The target is the ATP synthase epsilon chain from Dictyoglomus.

Target sequence: MKRETSSKRLYLELSTPTKMVFRGFVDGVSVPIEDGMVGILPGHVNTLARVVPGIIKAKSGNRIIFLMVSEGFMEVAKDKVYIITEYGELGEKLNEEELKKEETELKNRLNQAQNYREREELRKSLLLNYLKQKALKLSQSVTYSTK

Starting minibinder sequence: MTDDEIEALMQAKVRAMLKEVLDAVASGKSSREEIRQLFRPNMPSAHKLDRFQKAVRRRRAARQ

In silico complex, binder last:
């Protein structure tokens, strides 16, 4: 019996407190964890890790999938990758005009805010906006792959 | 309860469980098995929320 056959697939699930962002089988996934980017393929050892804000990249056949995430947690076991984050979104579902408008509004609010807590929340929101824009742009750049 | 109120309760359950896991990780005092035991039960709650949201969406589409 082959434990690490390349023909196996991973079950990937990304959820947040508000919704299930992605559920499906993939050939591999890279995830931003506190130690850096981790690449997960079938046969990966059991892993528990803190997820940091960044971009998840998954490959399923010819499809390349980009997700943006905030802070969360990941379990890898038995070729299943379960991720829960405070916020996350599928890059291809995002809208560039809405993200640019949000960016402008957040920057304006940050320029006006004097309260330390409000300023920190606005900086966090701007980081997430940046990650959303990056995920969208990456999704657009993989037009070579079939959707 | 309205659909919005039920959804908010389900979302709060998932949020509370994620917070519990992240707090345990940050403490540095929890073992891998303890953290897994906090994390594993949360997955059914996320699945239940997903099913509920899909059901609400179908009902709202049918009314239009």
């Amino acid at each position: 019996m082959k434990r690490e056959t390349s023909s196996k697939r991973l079950y990937l699930e990304l959820s947040t407190p508000t919704k299930m962002v992605f559920r499906g089988f993939v050939d591999g996934v890279s995830v931003p964890i506190e130690d850096g980017m981790v690449g997960i393929l079938p046969g990966h050892v059991n892993t528990l890790a803190r997820v940091v804000p960044g971009i998840i990249k998954a490959k399923s056949g010819n499809r390349i999938i980009f997700l943006m995430v905030s802070e969360g947690f990941m379990e890898v076991a038995k070729d299943k990758v379960y991720i829960i984050t405070e916020y996350g979104e599928l890059g291809e579902k995002l809208n560039e005009e809405e993200l640019k408008k949000e960016e402008t509004e957040l920057k304006n609010r940050l320029n006006q805010a004097q309260n330390y807590r409000e300023r920190e929340e606005l900086r966090k929101s701007l980081l997430l906006n940046y990650l959303k824009q990056k995920a969208l742009k990456l999704s657009q750049s993989v037009t070579y792959s079939t959707k | 309860m309205t659909d919005d109120e039920i959804e908010a309760l389900m979302q709060a359950k998932v949020r509370a469980m994620l917070k519990e896991v992240l707090d345990a990780v940050a403490s540095g005092k929890s073992s891998r098995e303890e953290i897994r035991q906090l994390f594993r039960p949360n997955m059914p709650s996320a699945h239940k929320l997903d099913r509920f949201q899909k059901a609400v969406r179908r009902r709202r589409a049918a009314r239009q």

All structures and binding outcomes here are computed predictions about the interface, not measurements.

## Round 1: V14S and M43Q

With V14S and M43Q in the binder, is predicted binding stronger or weaker?

Prediction: Much weaker, so the starting design remains the reference, the best design so far. Binder Val14, in helix 1, rests against target Pro17, and Met43, in helix 2, against target Tyr82. The variant cannot be placed reliably, perhaps because polar side chains suit these rings poorly.

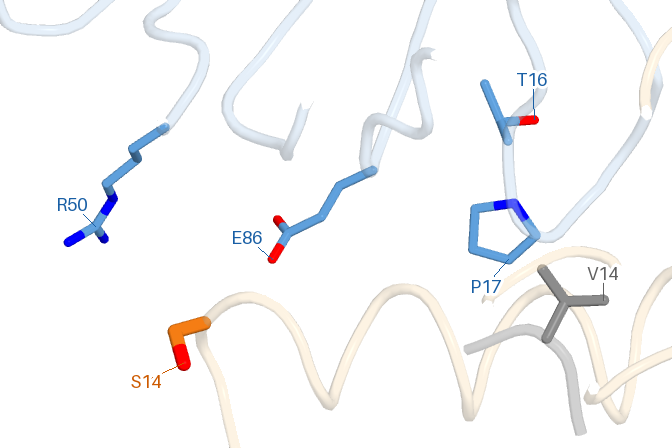
V14S overlaid on the reference pose near target Pro17, with the old side chain gray, the new one orange and target residues blue. Here and below, any dashes link polar atoms that lie close in one sampled model; only those that persist from model to model count as bonds in the text.

## Round 2: E7R and R32I

Do E7R and R32I enhance binding?

Prediction: No, they greatly reduce it. Binder Glu7, in helix 1, has no lasting target contact, while Arg32, in helix 2, lies against target Leu48. Isoleucine seems a reasonable partner for leucine, yet no dependable binding arrangement emerges. The contacts do not explain why.

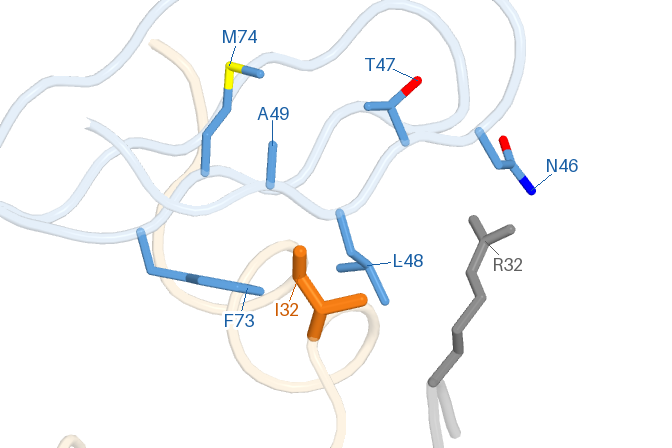
R32I overlaid on the reference pose near target Asn46, Thr47 and Leu48.

## Round 3: N42D and M43R

Before ordering N42D with M43R, should you expect binding to suffer?

Prediction: Yes, severely. Binder Asn42 grazes target Ile84, and Met43 meets target Tyr82. The variant's position is uncertain, but two new charges beside these largely nonpolar side chains may be costly to bury.

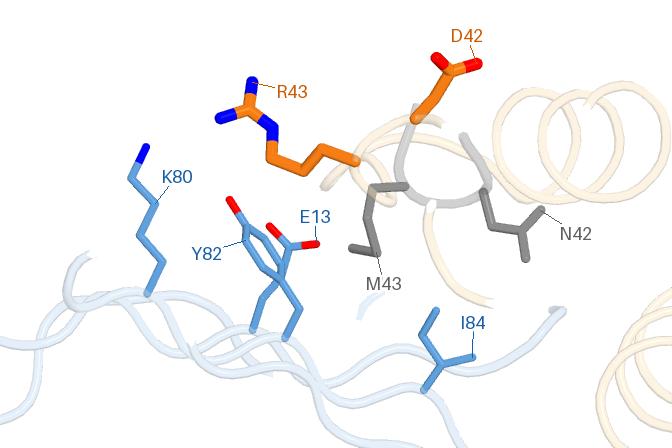
N42D and M43R near target Glu13, Tyr82 and Ile84.

## Round 4: R32L and F39L

How does the R32L and F39L variant rank against the reference?

Prediction: Far below it. Binder Arg32 touches target Leu48, while Phe39, in helix 2, spans target Phe73, Glu75, Tyr82 and Ile84. No convincing complex forms. Leucine may be too small to cover that strand surface, though neither substitution is tested alone.

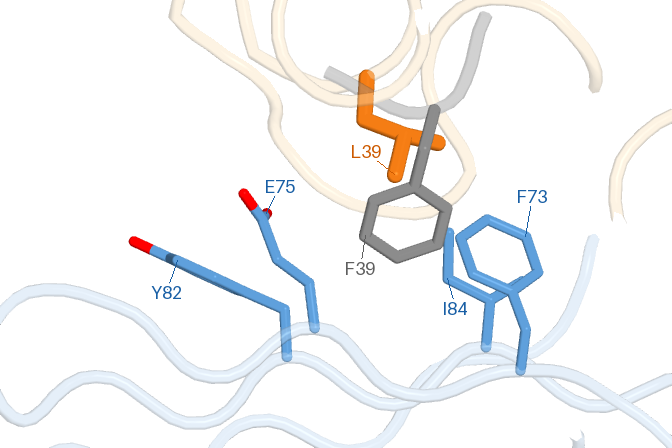
F39L among target Phe73, Glu75, Tyr82 and Ile84.

## Round 5: V14I and M43R

Which word fits binding with V14I and M43R: stronger or weaker?

Prediction: Weaker. Binder Ile14 and Arg43 retain the contacts with target Pro17 and Tyr82, respectively. Some packing appears elsewhere, but binder Val25 leaves target Arg50, and hydrogen bonds vanish from binder Gln11 to the target's Thr18 backbone and from binder His47 to target Glu13. Those losses may outweigh the gains.

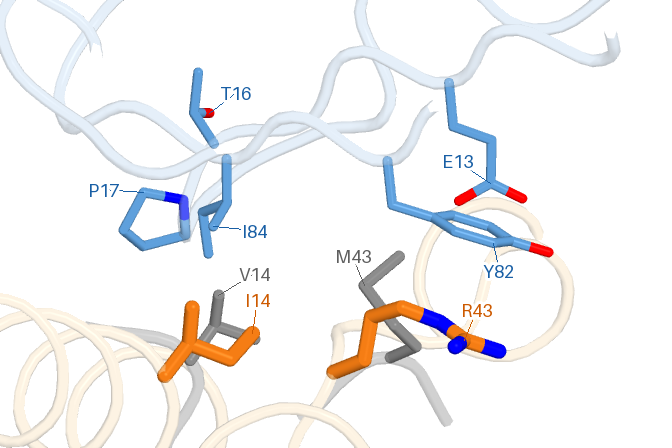
V14I and M43R with target Glu13, Pro17 and Tyr82.

## Round 6: V14L and V25R

Does combining V14L with V25R improve binding?

Prediction: No, binding falls sharply. Binder Val14 meets target Pro17, and Val25, also in helix 1, sits against target Arg50 and Phe73. The variant finds no trustworthy fit. A long, positive arginine beside target Arg50 could cause both crowding and repulsion.

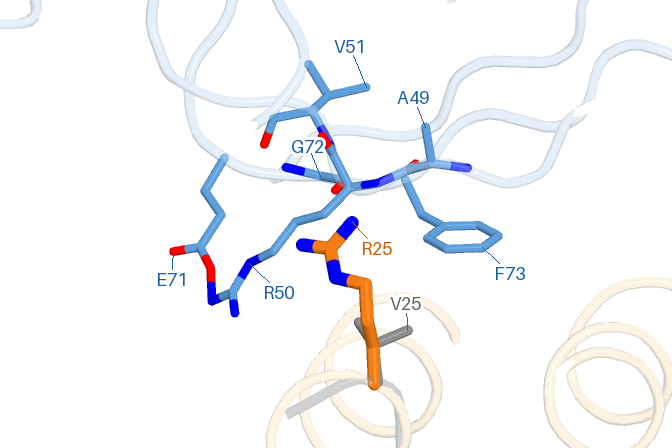
V25R overlaid on the reference pose near target Arg50 and Phe73.

## Round 7: V14Y and R36N

Would V14Y and R36N hurt binding?

Prediction: Yes, badly. Binder Tyr14 keeps target Pro17, reaches Thr16 and hydrogen-bonds to Ser15. In helix 2, Asn36 settles against target Leu48, where Arg36 only brushes Leu48 and Glu75. Binder Met17 also gains target Ile84. These additions leave the loss unexplained: more contacts need not mean a better design.

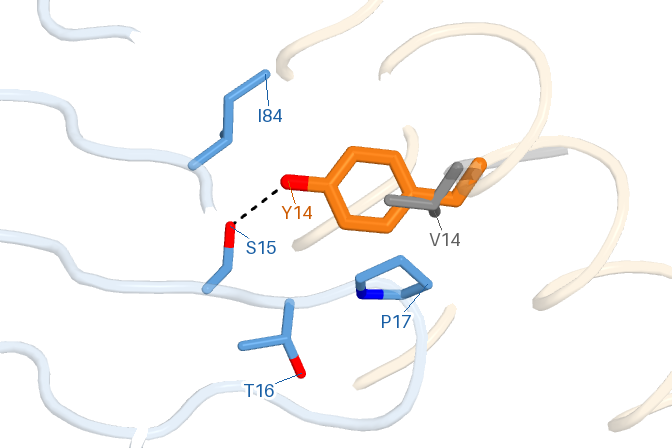
V14Y beside target Ser15, Thr16 and Pro17.

## Round 8: L18W and R36H

Where do L18W and R36H place the binder relative to the reference?

Prediction: Far below it. Binder Arg36 is marginal here, but Leu18, in helix 1, nestles among target Pro17, Ile84, Thr85 and Glu86. Tryptophan may overfill that space, although the modelled complex is too uncertain to show it.

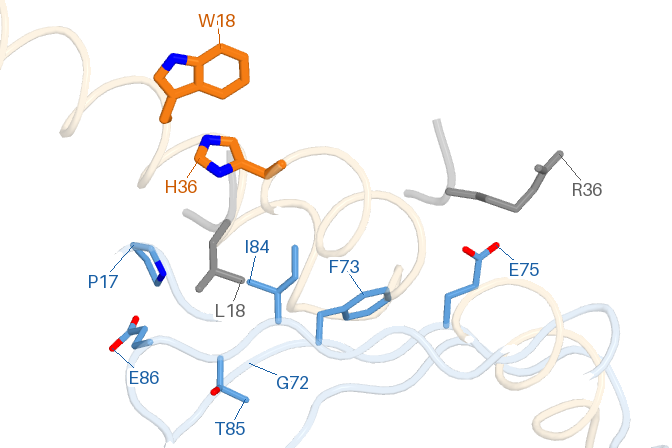
L18W and R36H overlaid on the reference pose near target Pro17, Glu75, Ile84 and Glu86.

## Round 9: L22R and A46L

Is binding stronger or weaker with L22R and A46L?

Prediction: Much weaker. Binder Leu22, in helix 1, covers target Gly72, while Ala46, in helix 2, skims target Ser15 and Met20. The variant has no reliable placement. Added charge at the first site or bulk at the second could prevent a close approach.

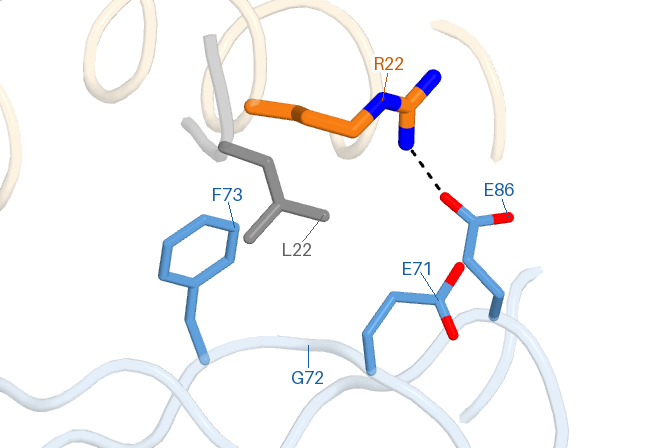
L22R near target Glu71, Gly72 and Glu86.

## Round 10: R32E and M43R

Do R32E and M43R strengthen binding?

Prediction: No, they weaken it greatly. Binder Glu32 still meets target Leu48, and Arg43 still meets target Tyr82. Despite new packing elsewhere, binder Gln11 and His47 lose their hydrogen bonds to the target, as in round 5, which may contribute to the drop.

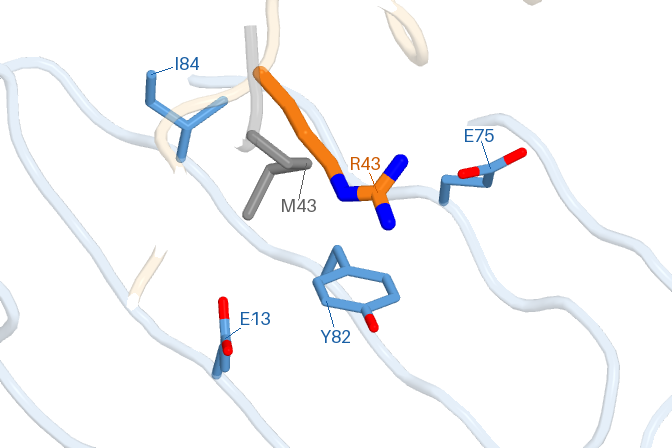
M43R near target Glu13, Glu75 and Tyr82.

## Round 11: N42L and M43R

Before N42L and M43R go on an order sheet, do they hurt binding?

Prediction: No, they help, and this variant becomes the reference. Binder Leu42 packs against target Ile84, which asparagine only grazes. Arg43 keeps target Tyr82 and forms a salt bridge with Glu13, while binder Leu49 loses target Thr18. Since M43R also appears in losing pairs, the hydrophobic match of leucine to isoleucine is probably what sets this pair apart.

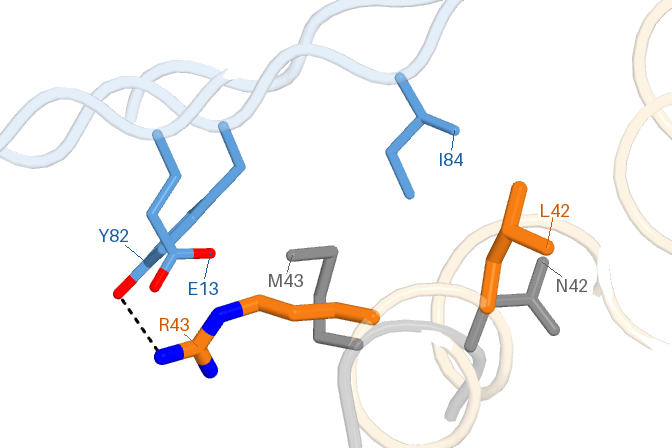
N42L and M43R with target Glu13, Tyr82 and Ile84.

## Round 12: V14I and P44K

How does adding V14I and P44K rank against the new reference?

Prediction: Above it, so both are carried forward. Binder Ile14 offers target Pro17 a slightly larger nonpolar surface, while position 44, in helix 2, has no stable contact before or after. Binder Arg36 gains a salt bridge to target Glu75, and Leu49 regains target Thr18. Meanwhile, binder Leu18 leaves target Pro17 and Arg43 loses its bridge. Given round 5, any benefit of V14I may depend on its companions.

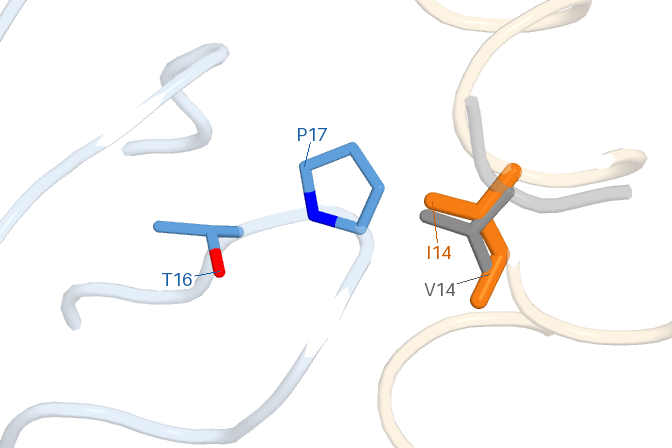
V14I beside target Thr16 and Pro17.

## Round 13: L22K and L49F

Stronger or weaker: which describes binding with L22K and L49F?

Prediction: Far weaker. Binder Lys22 trades leucine's packing against target Glu71 and Gly72 for a salt bridge with Glu86. Phe49, in helix 2, touches target Pro17 as well as Thr18. However, binder Gln11 loses target Pro17 and its hydrogen bond to Thr18, and binder Leu18 loses target Ile84. The new contacts apparently cannot compensate.

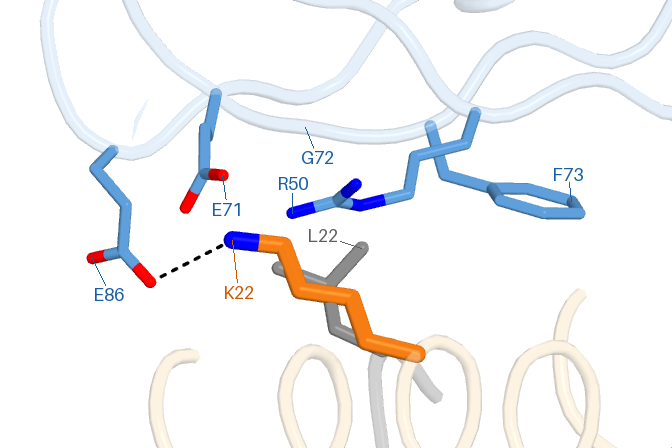
L22K near target Glu71, Gly72 and Glu86.

## Round 14: K29E and Q37R

Is binding enhanced by K29E and Q37R?

Prediction: No, it is essentially unaltered, and the reference stays. Binder positions 29, in the loop, and 37, in helix 2, make no persistent target contact in either design, which probably explains why they tolerate changes in charge.

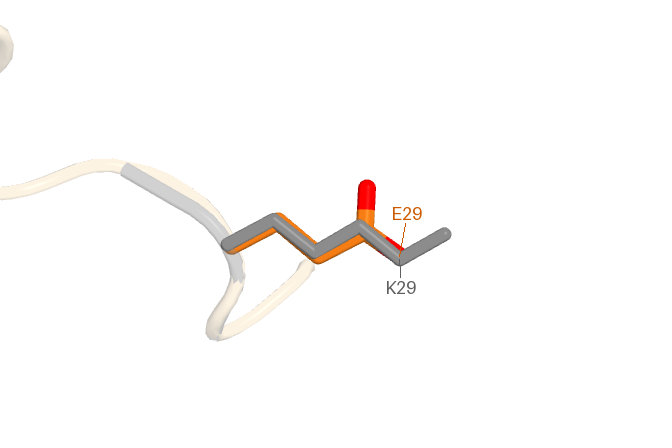
K29E, with no target residue near enough to draw.

## Round 15: R32E and I35L

Would ordering the binder with R32E and I35L cost any binding?

Prediction: No, the pair is about neutral, and it is not kept. Binder Glu32 rests on target Leu48, which Arg32 now only brushes. Leu35, in helix 2, preserves isoleucine's contact with target Phe73, consistent with an even exchange of similar hydrophobic side chains.

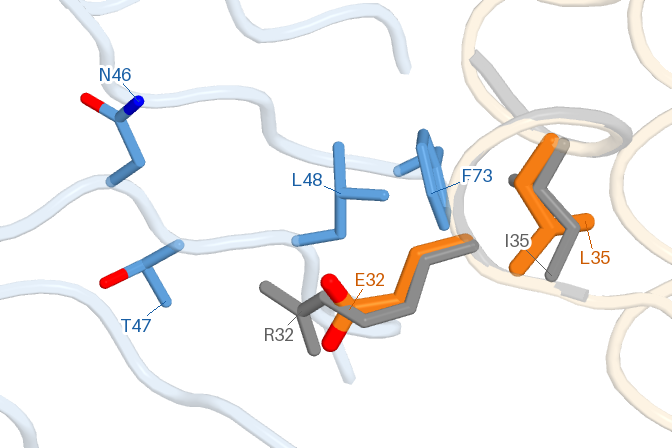
R32E and I35L near target Leu48 and Phe73.

## Round 16: R15Y and V21E

Where does the R15Y and V21E variant rank?

Prediction: Far below the reference. In helix 1, binder Arg15 lies against target Pro17 and Val21 against target Phe73. No credible arrangement emerges for the variant. Burying glutamate against an aromatic ring is a plausible penalty, though the tyrosine could also contribute.

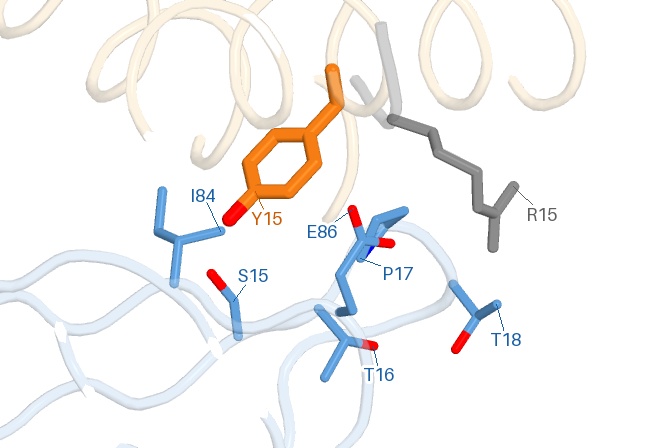
R15Y overlaid on the reference pose near target Pro17 and Thr18.

## Round 17: L22K and D50S

Do L22K and D50S make binding stronger or weaker?

Prediction: Much weaker. Binder Lys22 leaves target Glu71 and Gly72 for Phe73 and a salt bridge with Glu86. In helix 2, Ser50 keeps target Met20 but lacks aspartate's bridge to Arg23. Binder Leu18 shifts from target Ile84 and Thr85 to Phe73, and binder Ile35 from target Phe73 to Leu48. Both the lost bridge and the repacking may matter.

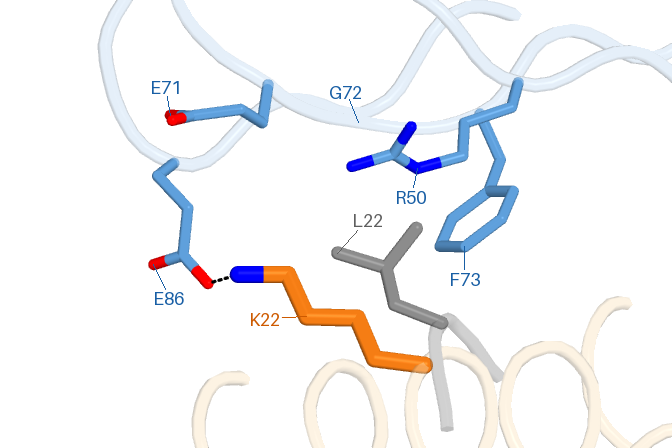
L22K with target Gly72, Phe73 and Glu86.

## Round 18: L22F and V25F

Do L22F and V25F improve binding?

Prediction: No, they reduce it. Binder Phe22 keeps target Glu71 and Gly72 and adds Phe73 and Glu86, while Phe25 retains valine's target partners, Arg50 and Phe73. Yet binder Leu18 loses target Ile84 and Thr85, and binder Ile35 again moves from target Phe73 to Leu48. The larger rings may displace their neighbours.

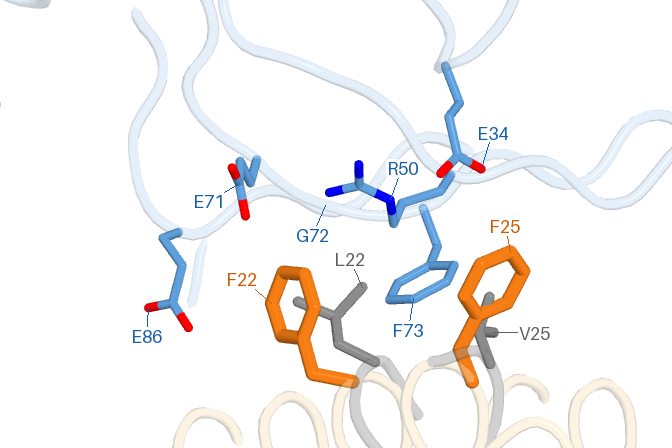
L22F and V25F near target Arg50, Gly72 and Phe73.

## What the predictions favor

The best design comes from round 12. It carries V14I, N42L, M43R and P44K, and is predicted to bind far better than the start.

Final sequence: MTDDEIEALMQAKIRAMLKEVLDAVASGKSSREEIRQLFRPLRKSAHKLDRFQKAVRRRRAARQ

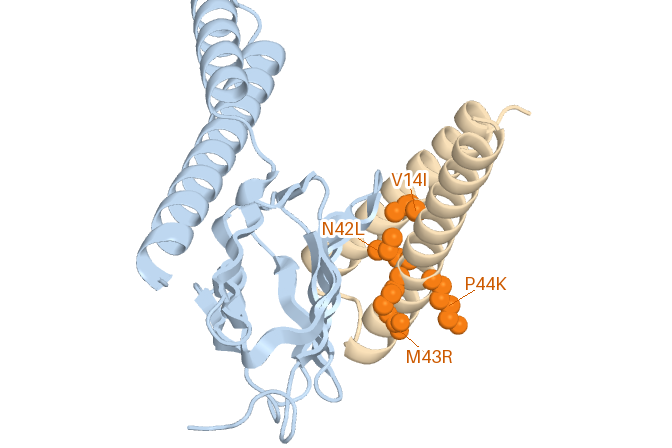
The final complex, with the target pale blue, the binder pale orange and the side chains changed by V14I, N42L, M43R and P44K as orange spheres.

The predictions favor hydrophobic coverage of the target's Phe73 and Ile84. Binder Phe39 spans both, with Val21, Val25 and isoleucine or leucine at 35 on the former, and Leu18 and Leu42 on the latter. Medium-sized aliphatic side chains also seem to suit binder position 14, against target Pro17, and position 22, against target Glu71 and Gly72. Binder Arg43 packs against target Tyr82, but appears in improved designs only alongside Leu42.

Around this core, the favored design keeps hydrogen bonds from binder Gln11 and Gln53 to the target's Thr18 backbone, and from binder His47 to target Glu13. Binder Arg36 and Asp50 supply opposite charges to target Glu75 and Arg23, respectively.

Because substitutions come in pairs, individual blame remains an inference. Still, the predictions argue against charges at binder positions 21, 22, 25 and 42, large rings at 14, 18, 22 and 25, a smaller residue at 39, and new contacts gained at the expense of the existing core.